The surface covered by this binder, on a thioesterase superfamily protein from Peribacillus asahii, consisted mostly of loops and the ends of strands. It presented a methionine and a pair of neighbouring phenylalanines, bordered by polar side chains and exposed backbone. The binder, a helical minibinder of 79 residues, lay against it with its first and fourth helices.

Target sequence: MDQHIIDIHIRMSETNASGHVSNTSYYIYLDDARSQFFHAVGFGSKEQNMSFVLASCYCDFLQEVFFGQTLQIETTVSKIGTKSYTLQHQMIDRATRSLVAKAQSVVVCFNHQNKQSVAIPDALYEGLKRYESNNQFINPST

Starting binder sequence: NKLEDQMLKILKNAVKYHTRKDKKLRKKFLKKFKKKDDDESLEEFLEEVLEKFKEFGDDAKEMKKLMKEFRDEYLELVQ

Predicted complex (target, then binder):
């Protein structure tokens, strides 16, 4: 399994009046992680009429995060369906290795011209397989 | 003012996190914040802290970088 990891440096504008990162900012970091993940699997630049639609995103906020911290967001694939796939995100304090948040994204392949979901193309499927987790999702017989 | 109070709170929380392994250094910084004069602007305070940074000890390099980063972001915000 390949690893997809990005770094996020926490800026002052991302904190709230209580002095820690706002919940809204976590979703912005997740959007960045998904965007970079899409490029890593080779999608977006060659598929003129297909895009990804975020069907759902859940985030559990486990620890407060402060100005000047650096987070790492690790993205893995936990499920590959016919027209959709599920990502798991772990947001980790780079300095302490503590889990500060965890999240899940469900992504659907969508054709904008006919406004329909479409099957995952073979090239994308192979890209997703490189990041697929072995524990919970993958059973080779299924 | 309200903005400066909010920015000081953000900075104090960051200092507490970044000095989590050095209680003496943490005390020095927090003591400095408590002694801030009410008629001193936050900008003046930050510049004074950075100018006299050796008061915090030779091993406080990373805290100086944090303070510089905070000052630069604050100045950009208020311009």
């Amino acid at each position: 399994m390949d690893q997809h990891i990005i770094d996020i440096h926490i800026r002052m504008s991302e904190t709230n009046a209580s002095g820690h990162v706002s919940n809204t900012s976590y979703y912005i970091y997740l959007d960045d992680a998904r965007s970079q993940f899409f490029h890593a699997v080779g999608f977006g630049s060659k598929e003129q009429n297909m895009s990804f639609v975020l069907a759902s995103c859940y985030c559990d906020f486990l620890q407060e995060v402060f100005f000047g911290q650096t987070l790492q967001i690790e993205t893995t694939v936990s499920k590959i369906g016919t027209k959709s796939y599920t990502l798991q995100h772990q947001m980790i304090d780079r300095a302490t290795r503590s889990l500060v948040a965890k999240a899940q994204s469900v992504v659907v392949c969508f054709n904008h011209q006919n406004k329909q979901s479409v099957a995952i193309p073979d090239a994308l499927y192979e890209g997703l397989k490189r990041y697929e987790s072995n524990n919970q999702f993958i059973n080779p017989s299924t | 003012n309200k903005l400066e109070d909010q920015m000081l709170k953000i900075l104090k929380n960051a200092v507490k996190y970044h000095t989590r392994k050095d209680k003496k250094l943490r005390k020095k910084f927090l003591k400095k914040f408590k002694k801030k004069d009410d008629d001193e602007s936050l900008e003046e305070f930050l510049e004074e802290v950075l100018e006299k940074f050796k008061e915090f000890g030779d091993d406080a390099k990373e805290m100086k970088k944090l303070m510089k980063e905070f000052r630069d972001e604050y100045l950009e915000l208020v311009q």

All structures and binding effects described here were computed, and experiments might show something different. Each candidate carried one mutation and was compared with the template, meaning the best design found up to that point.

The first candidate carried Y74R, in helix 4, where the tyrosine only grazed target M12. With arginine present, the binder's hold on the target was predicted to loosen. The new side chain also grazed M12. Elsewhere, binder E76 gained a salt bridge to target R11 and binder Y17 packed against target D93, while binder H18 lost its hydrogen bond to the backbone of target F67. That loss may have outweighed the gains, but the contacts at position 74 itself offered no explanation.

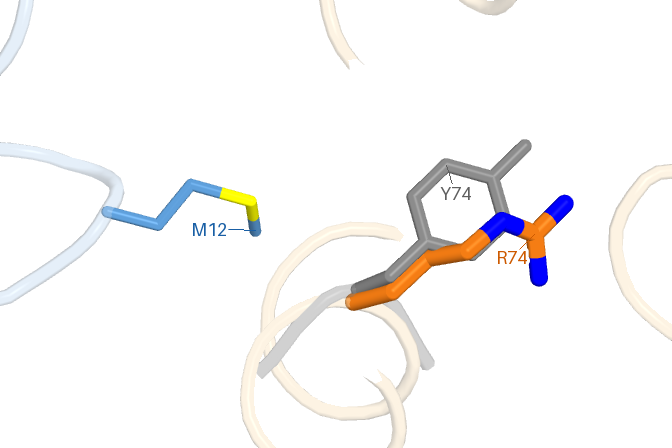
Y74R beside target M12, with the old side chain in gray, the new one in orange and the target residue in blue. Each close-up shows one of several predicted models, with close polar atoms joined by dashes; the text goes by what most predictions agree on, which may be fewer bonds.

F70L replaced a helix 4 phenylalanine that rested against target M12 and F67. The predicted consequence was weakened binding. The candidate could not be placed on the target with confidence, so its contacts were unknown. Leucine is hydrophobic too, but it probably could not supply the broad, flat surface of the ring.

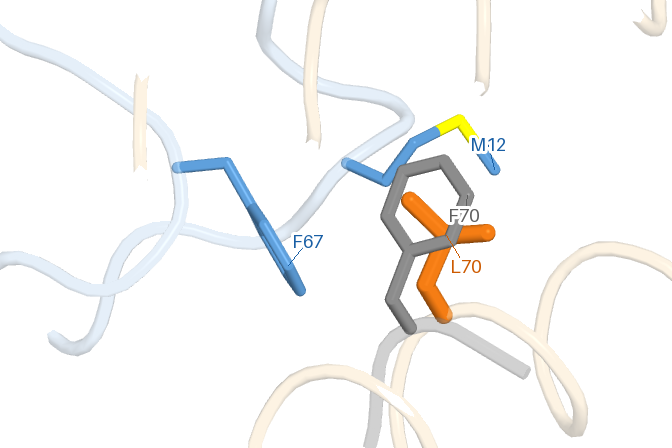
F70L with target M12 and F67.

In helix 1, K9R exchanged one positive side chain for another where the lysine lay against target S18. With this mutation, the binder was expected to bind about as tightly, and the template was retained. Arginine kept the S18 contact and added a hydrogen bond to the backbone of target A17. Such a bond may bring little when water competes for it and a flexible side chain must be held still.

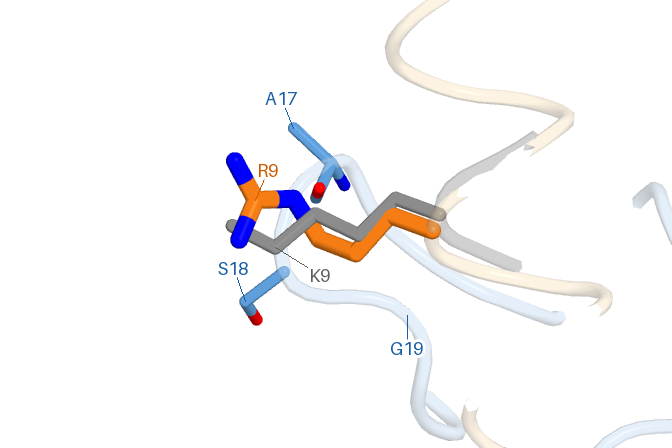
K9R with target A17, S18 and G19.

E73W altered a helix 4 glutamate that packed against target R11 and M12, forming a salt bridge with the former and a hydrogen bond to the backbone of the latter. Given tryptophan here, the model expected greatly diminished binding. No reliable arrangement of the complex emerged. The bulky, neutral indole could not make the salt bridge and probably fitted poorly where a carboxylate had met the backbone.

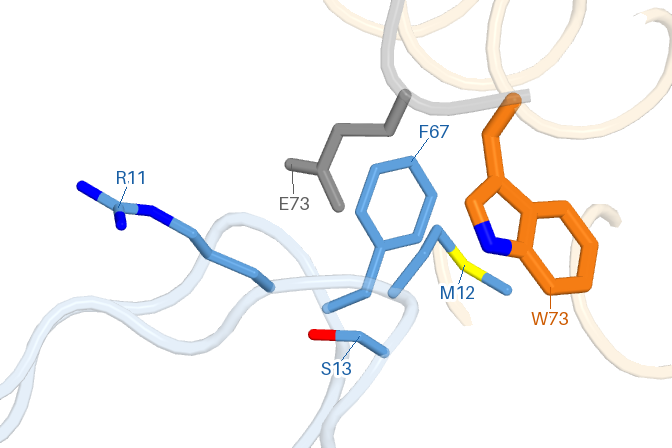
E73W with target R11, M12, S13 and F67.

A14R put arginine in place of a helix 1 alanine that sat against target F67. The mutation was expected to weaken binding severely. The binder's position became uncertain, plausibly because a site suited to a methyl group had no room for a long, charged side chain.

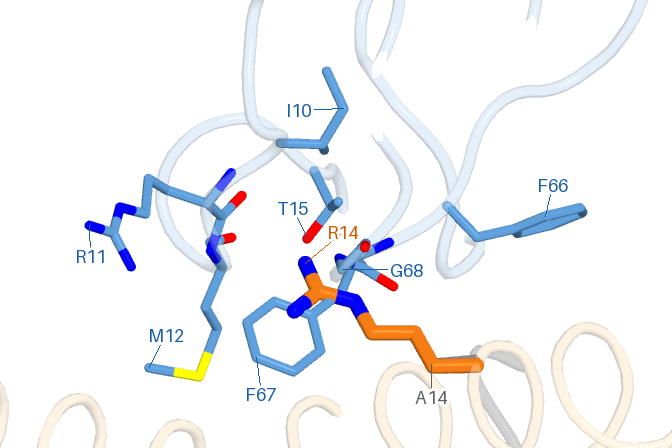
A14R laid onto the template's pose, among target residues including M12, T15, F66 and F67.

N13H changed a helix 1 asparagine that hydrogen-bonded to the backbone of target S18 and touched target F66. The complex was predicted to be weaker for it. Histidine still touched F66 but lacked the hydrogen bond. Nearby, binder Y17 lost its contact with target F66, and binder H18 moved its backbone hydrogen bond from target F67 to G68. The rigid ring may have been unable to point a donor toward the loop.

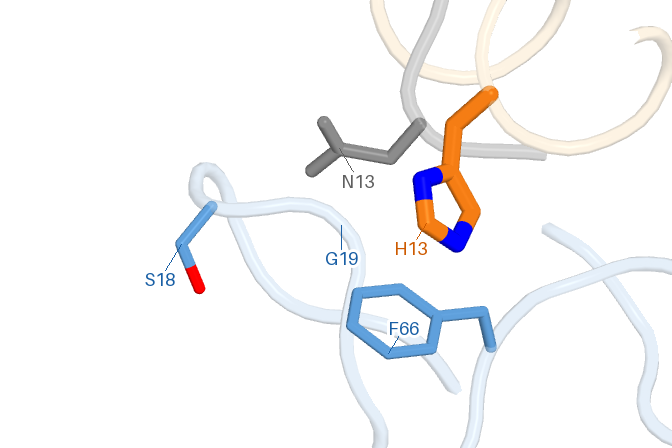
N13H with target S18, G19 and F66.

One helical turn along, Y17N replaced a tyrosine that lay against target F66 and Q69 and hydrogen-bonded to target D93. Once asparagine was present, the modelled hold on the target loosened sharply. There was no dependable structure to inspect, but asparagine was probably too short to cover F66 and reach D93.

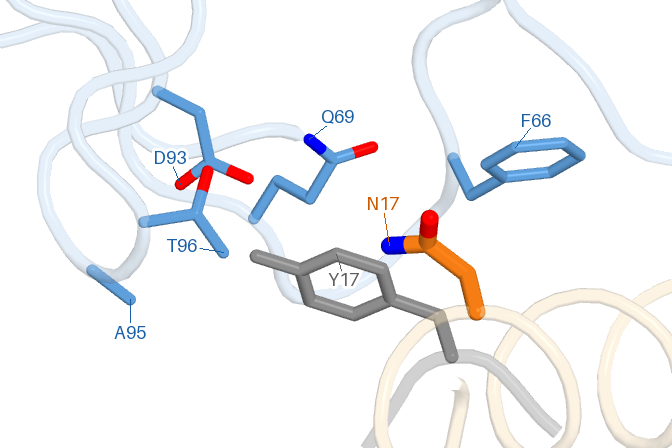
Y17N with target F66, Q69, D93, A95 and T96.

K9V put a short, branched side chain in place of the helix 1 lysine that touched target S18. The computed consequence was strengthened binding, and this candidate became the template. Valine only brushed target A17, S18 and G19, so direct contacts did not explain the gain. Since lysine and arginine had fared alike, a compact, uncharged residue may simply have been easier to accommodate beside this loop.

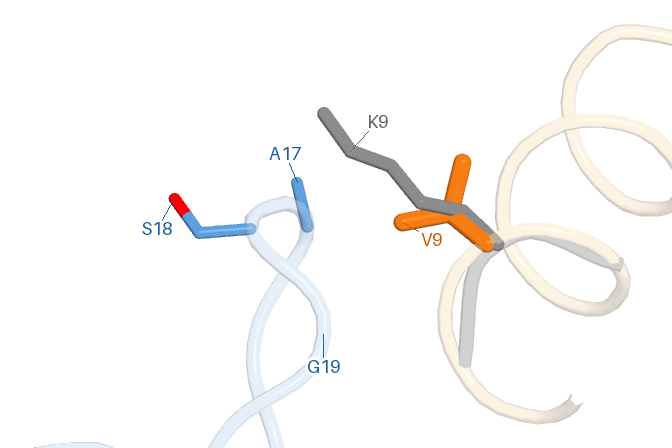
K9V with target A17, S18 and G19.

Next door, I10V removed one carbon from a binder isoleucine that, in the new template, rested on target G19. With valine, the binder was expected to bind more tightly, and the mutation joined K9V in the template. Valine touched target T15 as well as G19, while binder Q6 gained contact with target N16 and binder Y74 settled against target M12. The smaller side chain may have let both helices seat more closely.

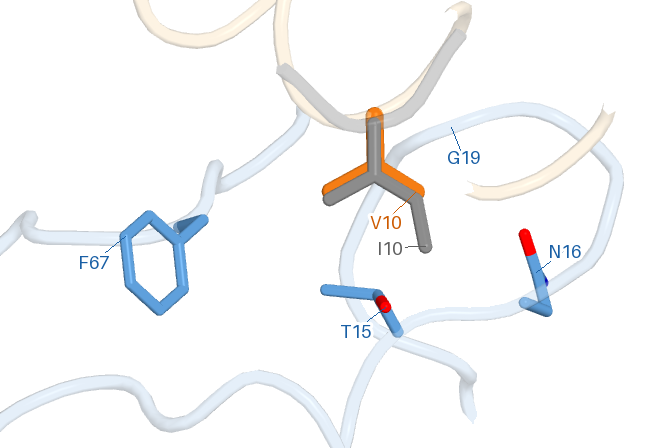
I10V with target T15, N16, G19 and F67.

F70L was then made in this template, where the phenylalanine still lay against target M12 and F67. Given leucine, the model expected greatly diminished binding. Leucine reached both partners, and binder Q6 gained hydrogen bonds to target T15 and N16. However, binder V10 parted from target T15, binder A14 parted from target F67, and binder N13 lost its hydrogen bond to the backbone of target G19. The ring therefore seemed to help position helix 1 as well as its own helix.

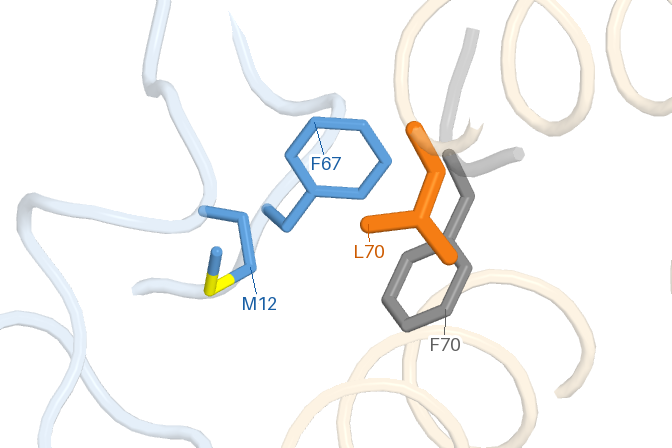
F70L with target M12 and F67.

M7Q substituted glutamine for a helix 1 methionine in contact with target M12. It was expected to weaken binding. Glutamine maintained that contact, although binder Q6 no longer touched target N16. The two side chains are similar in length, which suggested that a polar amide was a poorer partner for the target's methionine.

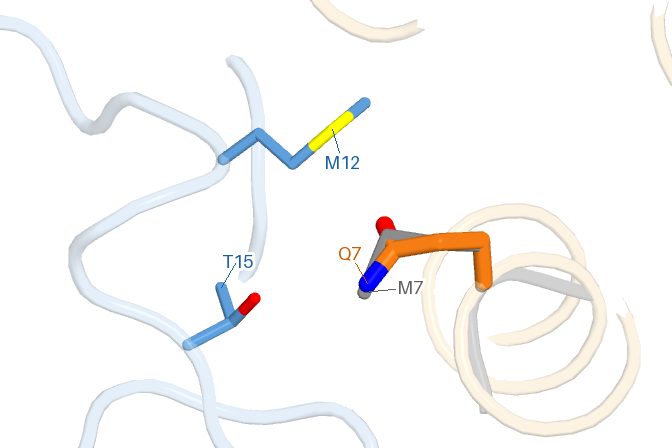
M7Q with target M12 and T15.

In helix 4, E69Y replaced a glutamate that hydrogen-bonded to target H9 and packed against both H9 and F67. This mutation was predicted to weaken the complex. Tyrosine gave up H9, bonded instead to the backbone of target I10, and lay against target F67 and G68. From this candidate alone, either the lost histidine contact or the added bulk could have been responsible.

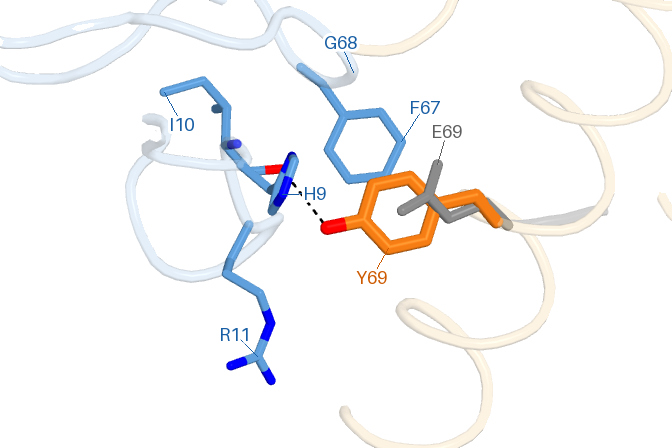
E69Y with target H9, I10, R11, F67 and G68.

E69Q converted the same glutamate, with its contacts to target H9 and F67, into a neutral amide. With glutamine present, the binder's predicted hold stayed about the same, and the template kept its glutamate. Glutamine touched only F67. The bond to H9 thus appeared dispensable, leaving bulk as the likelier problem with tyrosine.

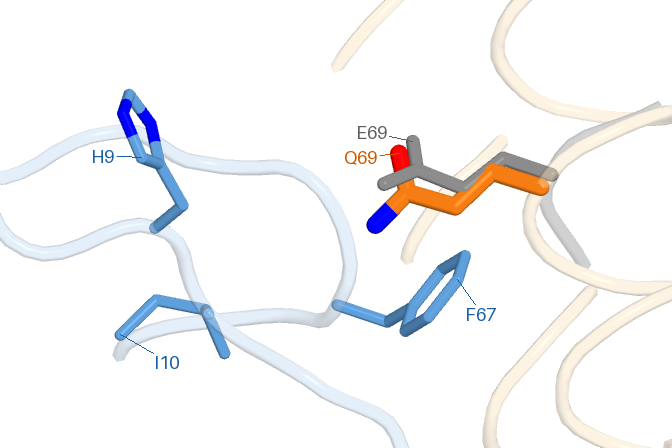
E69Q with target H9, I10 and F67.

Y17I placed an aliphatic residue where the helix 1 tyrosine met target F66, Q69 and D93. The predicted consequence was much weaker binding, and no trustworthy placement was found. Neither polar asparagine nor hydrophobic isoleucine had substituted for tyrosine, suggesting that the site favored its long aromatic shape, its hydroxyl, or both.

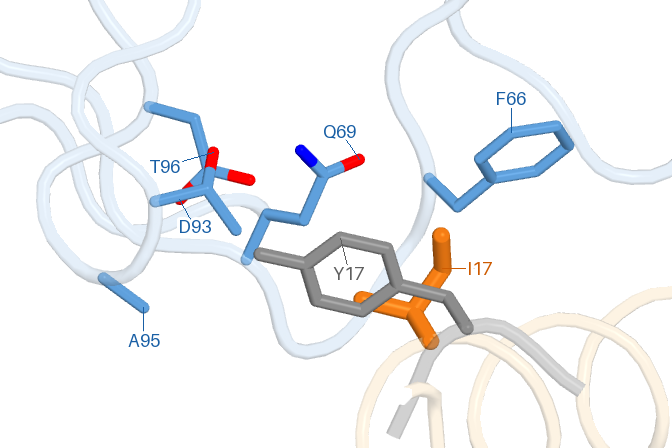
Y17I with target F66, Q69, D93, A95 and T96.

A14G removed the helix 1 methyl group that touched target F67. With glycine, the binder was expected to bind far less tightly. Its position on the target was again uncertain. Glycine may have left a gap and also destabilized the helix. Together with A14R, this pointed to a closely fitted site that tolerated neither a large side chain nor the absence of one.

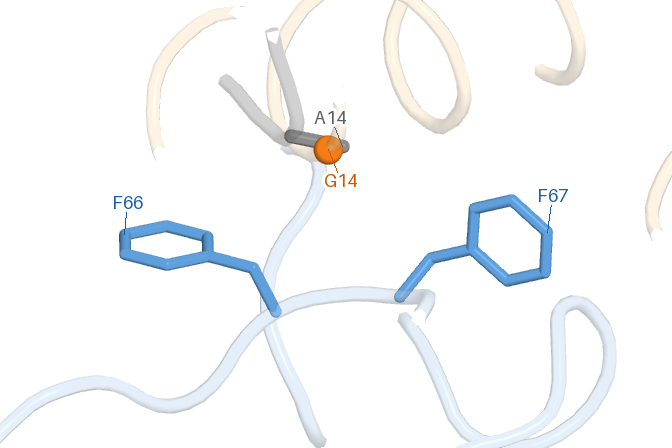
A14G with target F66 and F67.

E73R reversed the charge of the helix 4 glutamate, which in this template hydrogen-bonded to the backbone of target M12 and touched M12 and F67. Given arginine, the model expected binding to be severely diminished, and it yielded no convincing complex. Like tryptophan, arginine has no side-chain acceptor for a backbone NH, and its charge may also have been repelled by target R11.

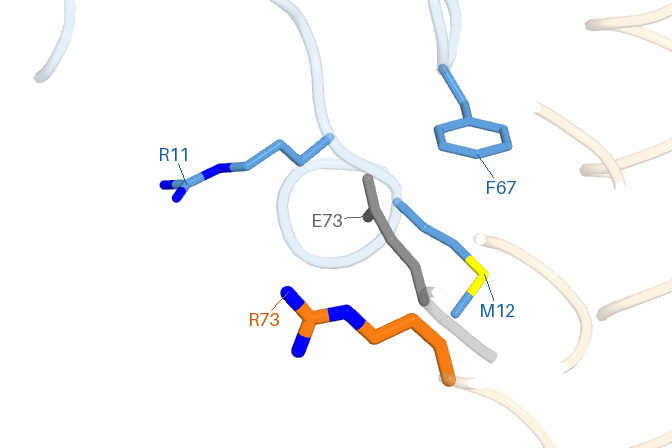
E73R with target R11, M12 and F67.

N13K replaced the helix 1 asparagine, which now bonded to the backbone of target G19 and touched target F66. It was expected to improve binding, and it was carried into the template alongside both valines. Lysine hydrogen-bonded to the backbone of target S18 and lay along S18, G19 and F66, although binder Q6 lost contact with target N16. Unlike histidine, its flexible chain could apparently follow the surface while still delivering a donor to the loop.

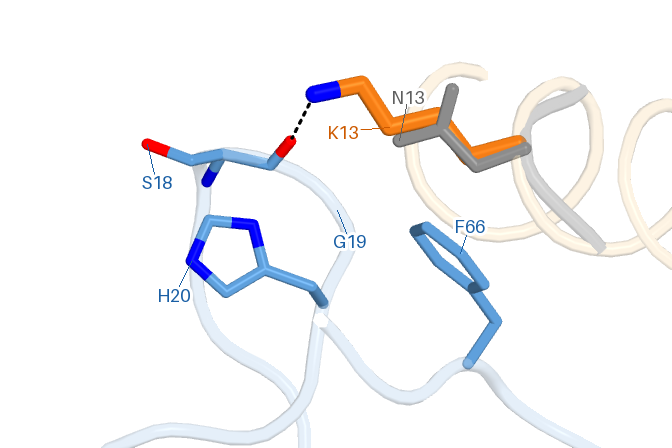
N13K with target S18, G19, H20 and F66.

K23P introduced proline into helix 2, at a lysine with no persistent contact with the target. It was expected to leave the complex essentially unchanged, and it was not adopted. Proline made no lasting contact either. Although proline often disrupts helices, any local effect here apparently did not reach the binding face.

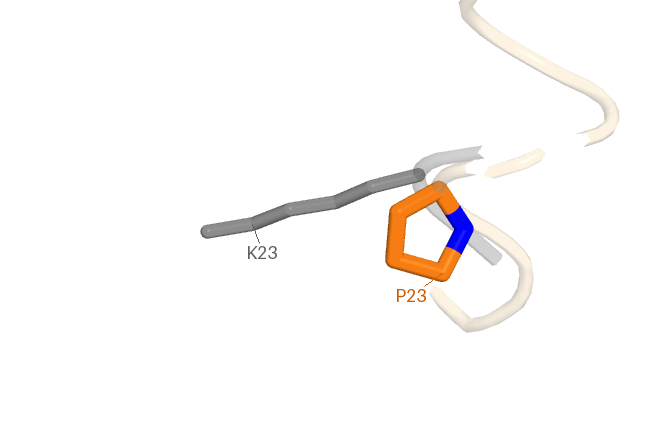
K23P, with no target residue near enough to be drawn.

E69S shortened the helix 4 glutamate that bonded to target H9 and touched target F67. With serine present, the modelled hold on the target remained about the same, and the template was unchanged. Serine lost H9 and only skimmed F67, while binder Q6 regained target N16. As with glutamine, the result suggested that the glutamate's charge and hydrogen bond contributed little.

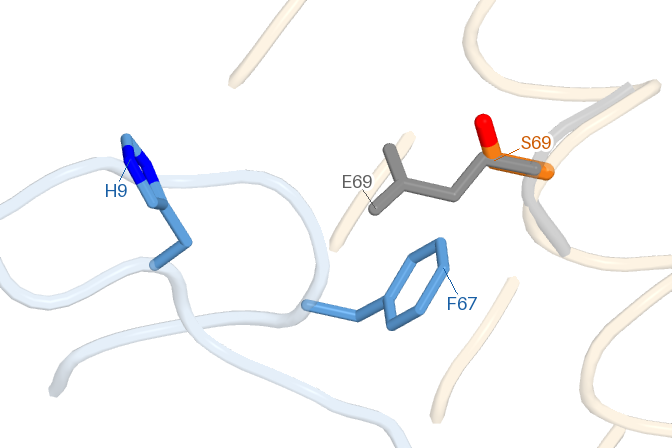
E69S with target H9 and F67.

The best design overall combined K9V, I10V and N13K, all in helix 1. It was predicted to bind far better than the starting design, and its interface was modelled with confidence.

Final binder sequence: NKLEDQMLVVLKKAVKYHTRKDKKLRKKFLKKFKKKDDDESLEEFLEEVLEKFKEFGDDAKEMKKLMKEFRDEYLELVQ

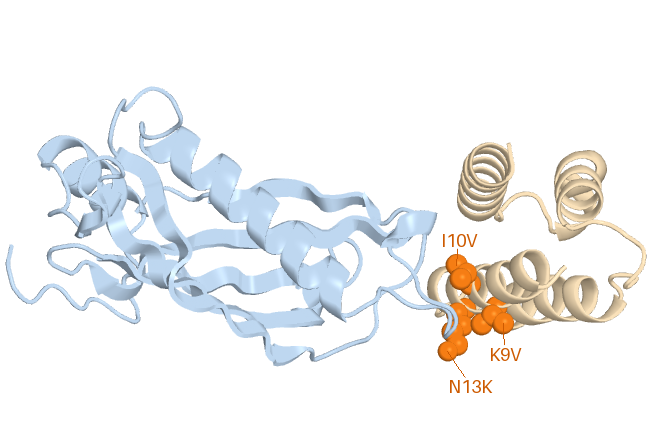
The final complex, with the target in pale blue, the binder in pale orange and the side chains changed by K9V, I10V and N13K as orange spheres.

The predictions favored a binder that fitted closely around target M12 and F67, using an aromatic ring at binder F70, a single methyl group at A14 and a nonpolar side chain at M7. Leucine at 70, arginine or glycine at 14, and glutamine at 7 were all disfavored. Two further binder residues appeared to anchor this patch: Y17, which spanned target F66, Q69 and D93, and E73, which bonded to the backbone of target M12 beside R11. Both replacements tried at each of these anchors carried a large predicted cost.

Along the target loop from T15 to G19, the predictions favored compact valines at binder positions 9 and 10, and at 13 a donor able to reach the backbone, with lysine preferred to asparagine and histidine disfavored. Binder position 69 accepted glutamine or serine but not bulky tyrosine, position 74 favored tyrosine over arginine, and position 23, off the interface, tolerated proline. Added hydrogen bonds were no guarantee of better predicted binding, which came with a suitable fit along the loop while the hydrophobic patch and its two anchors stayed intact.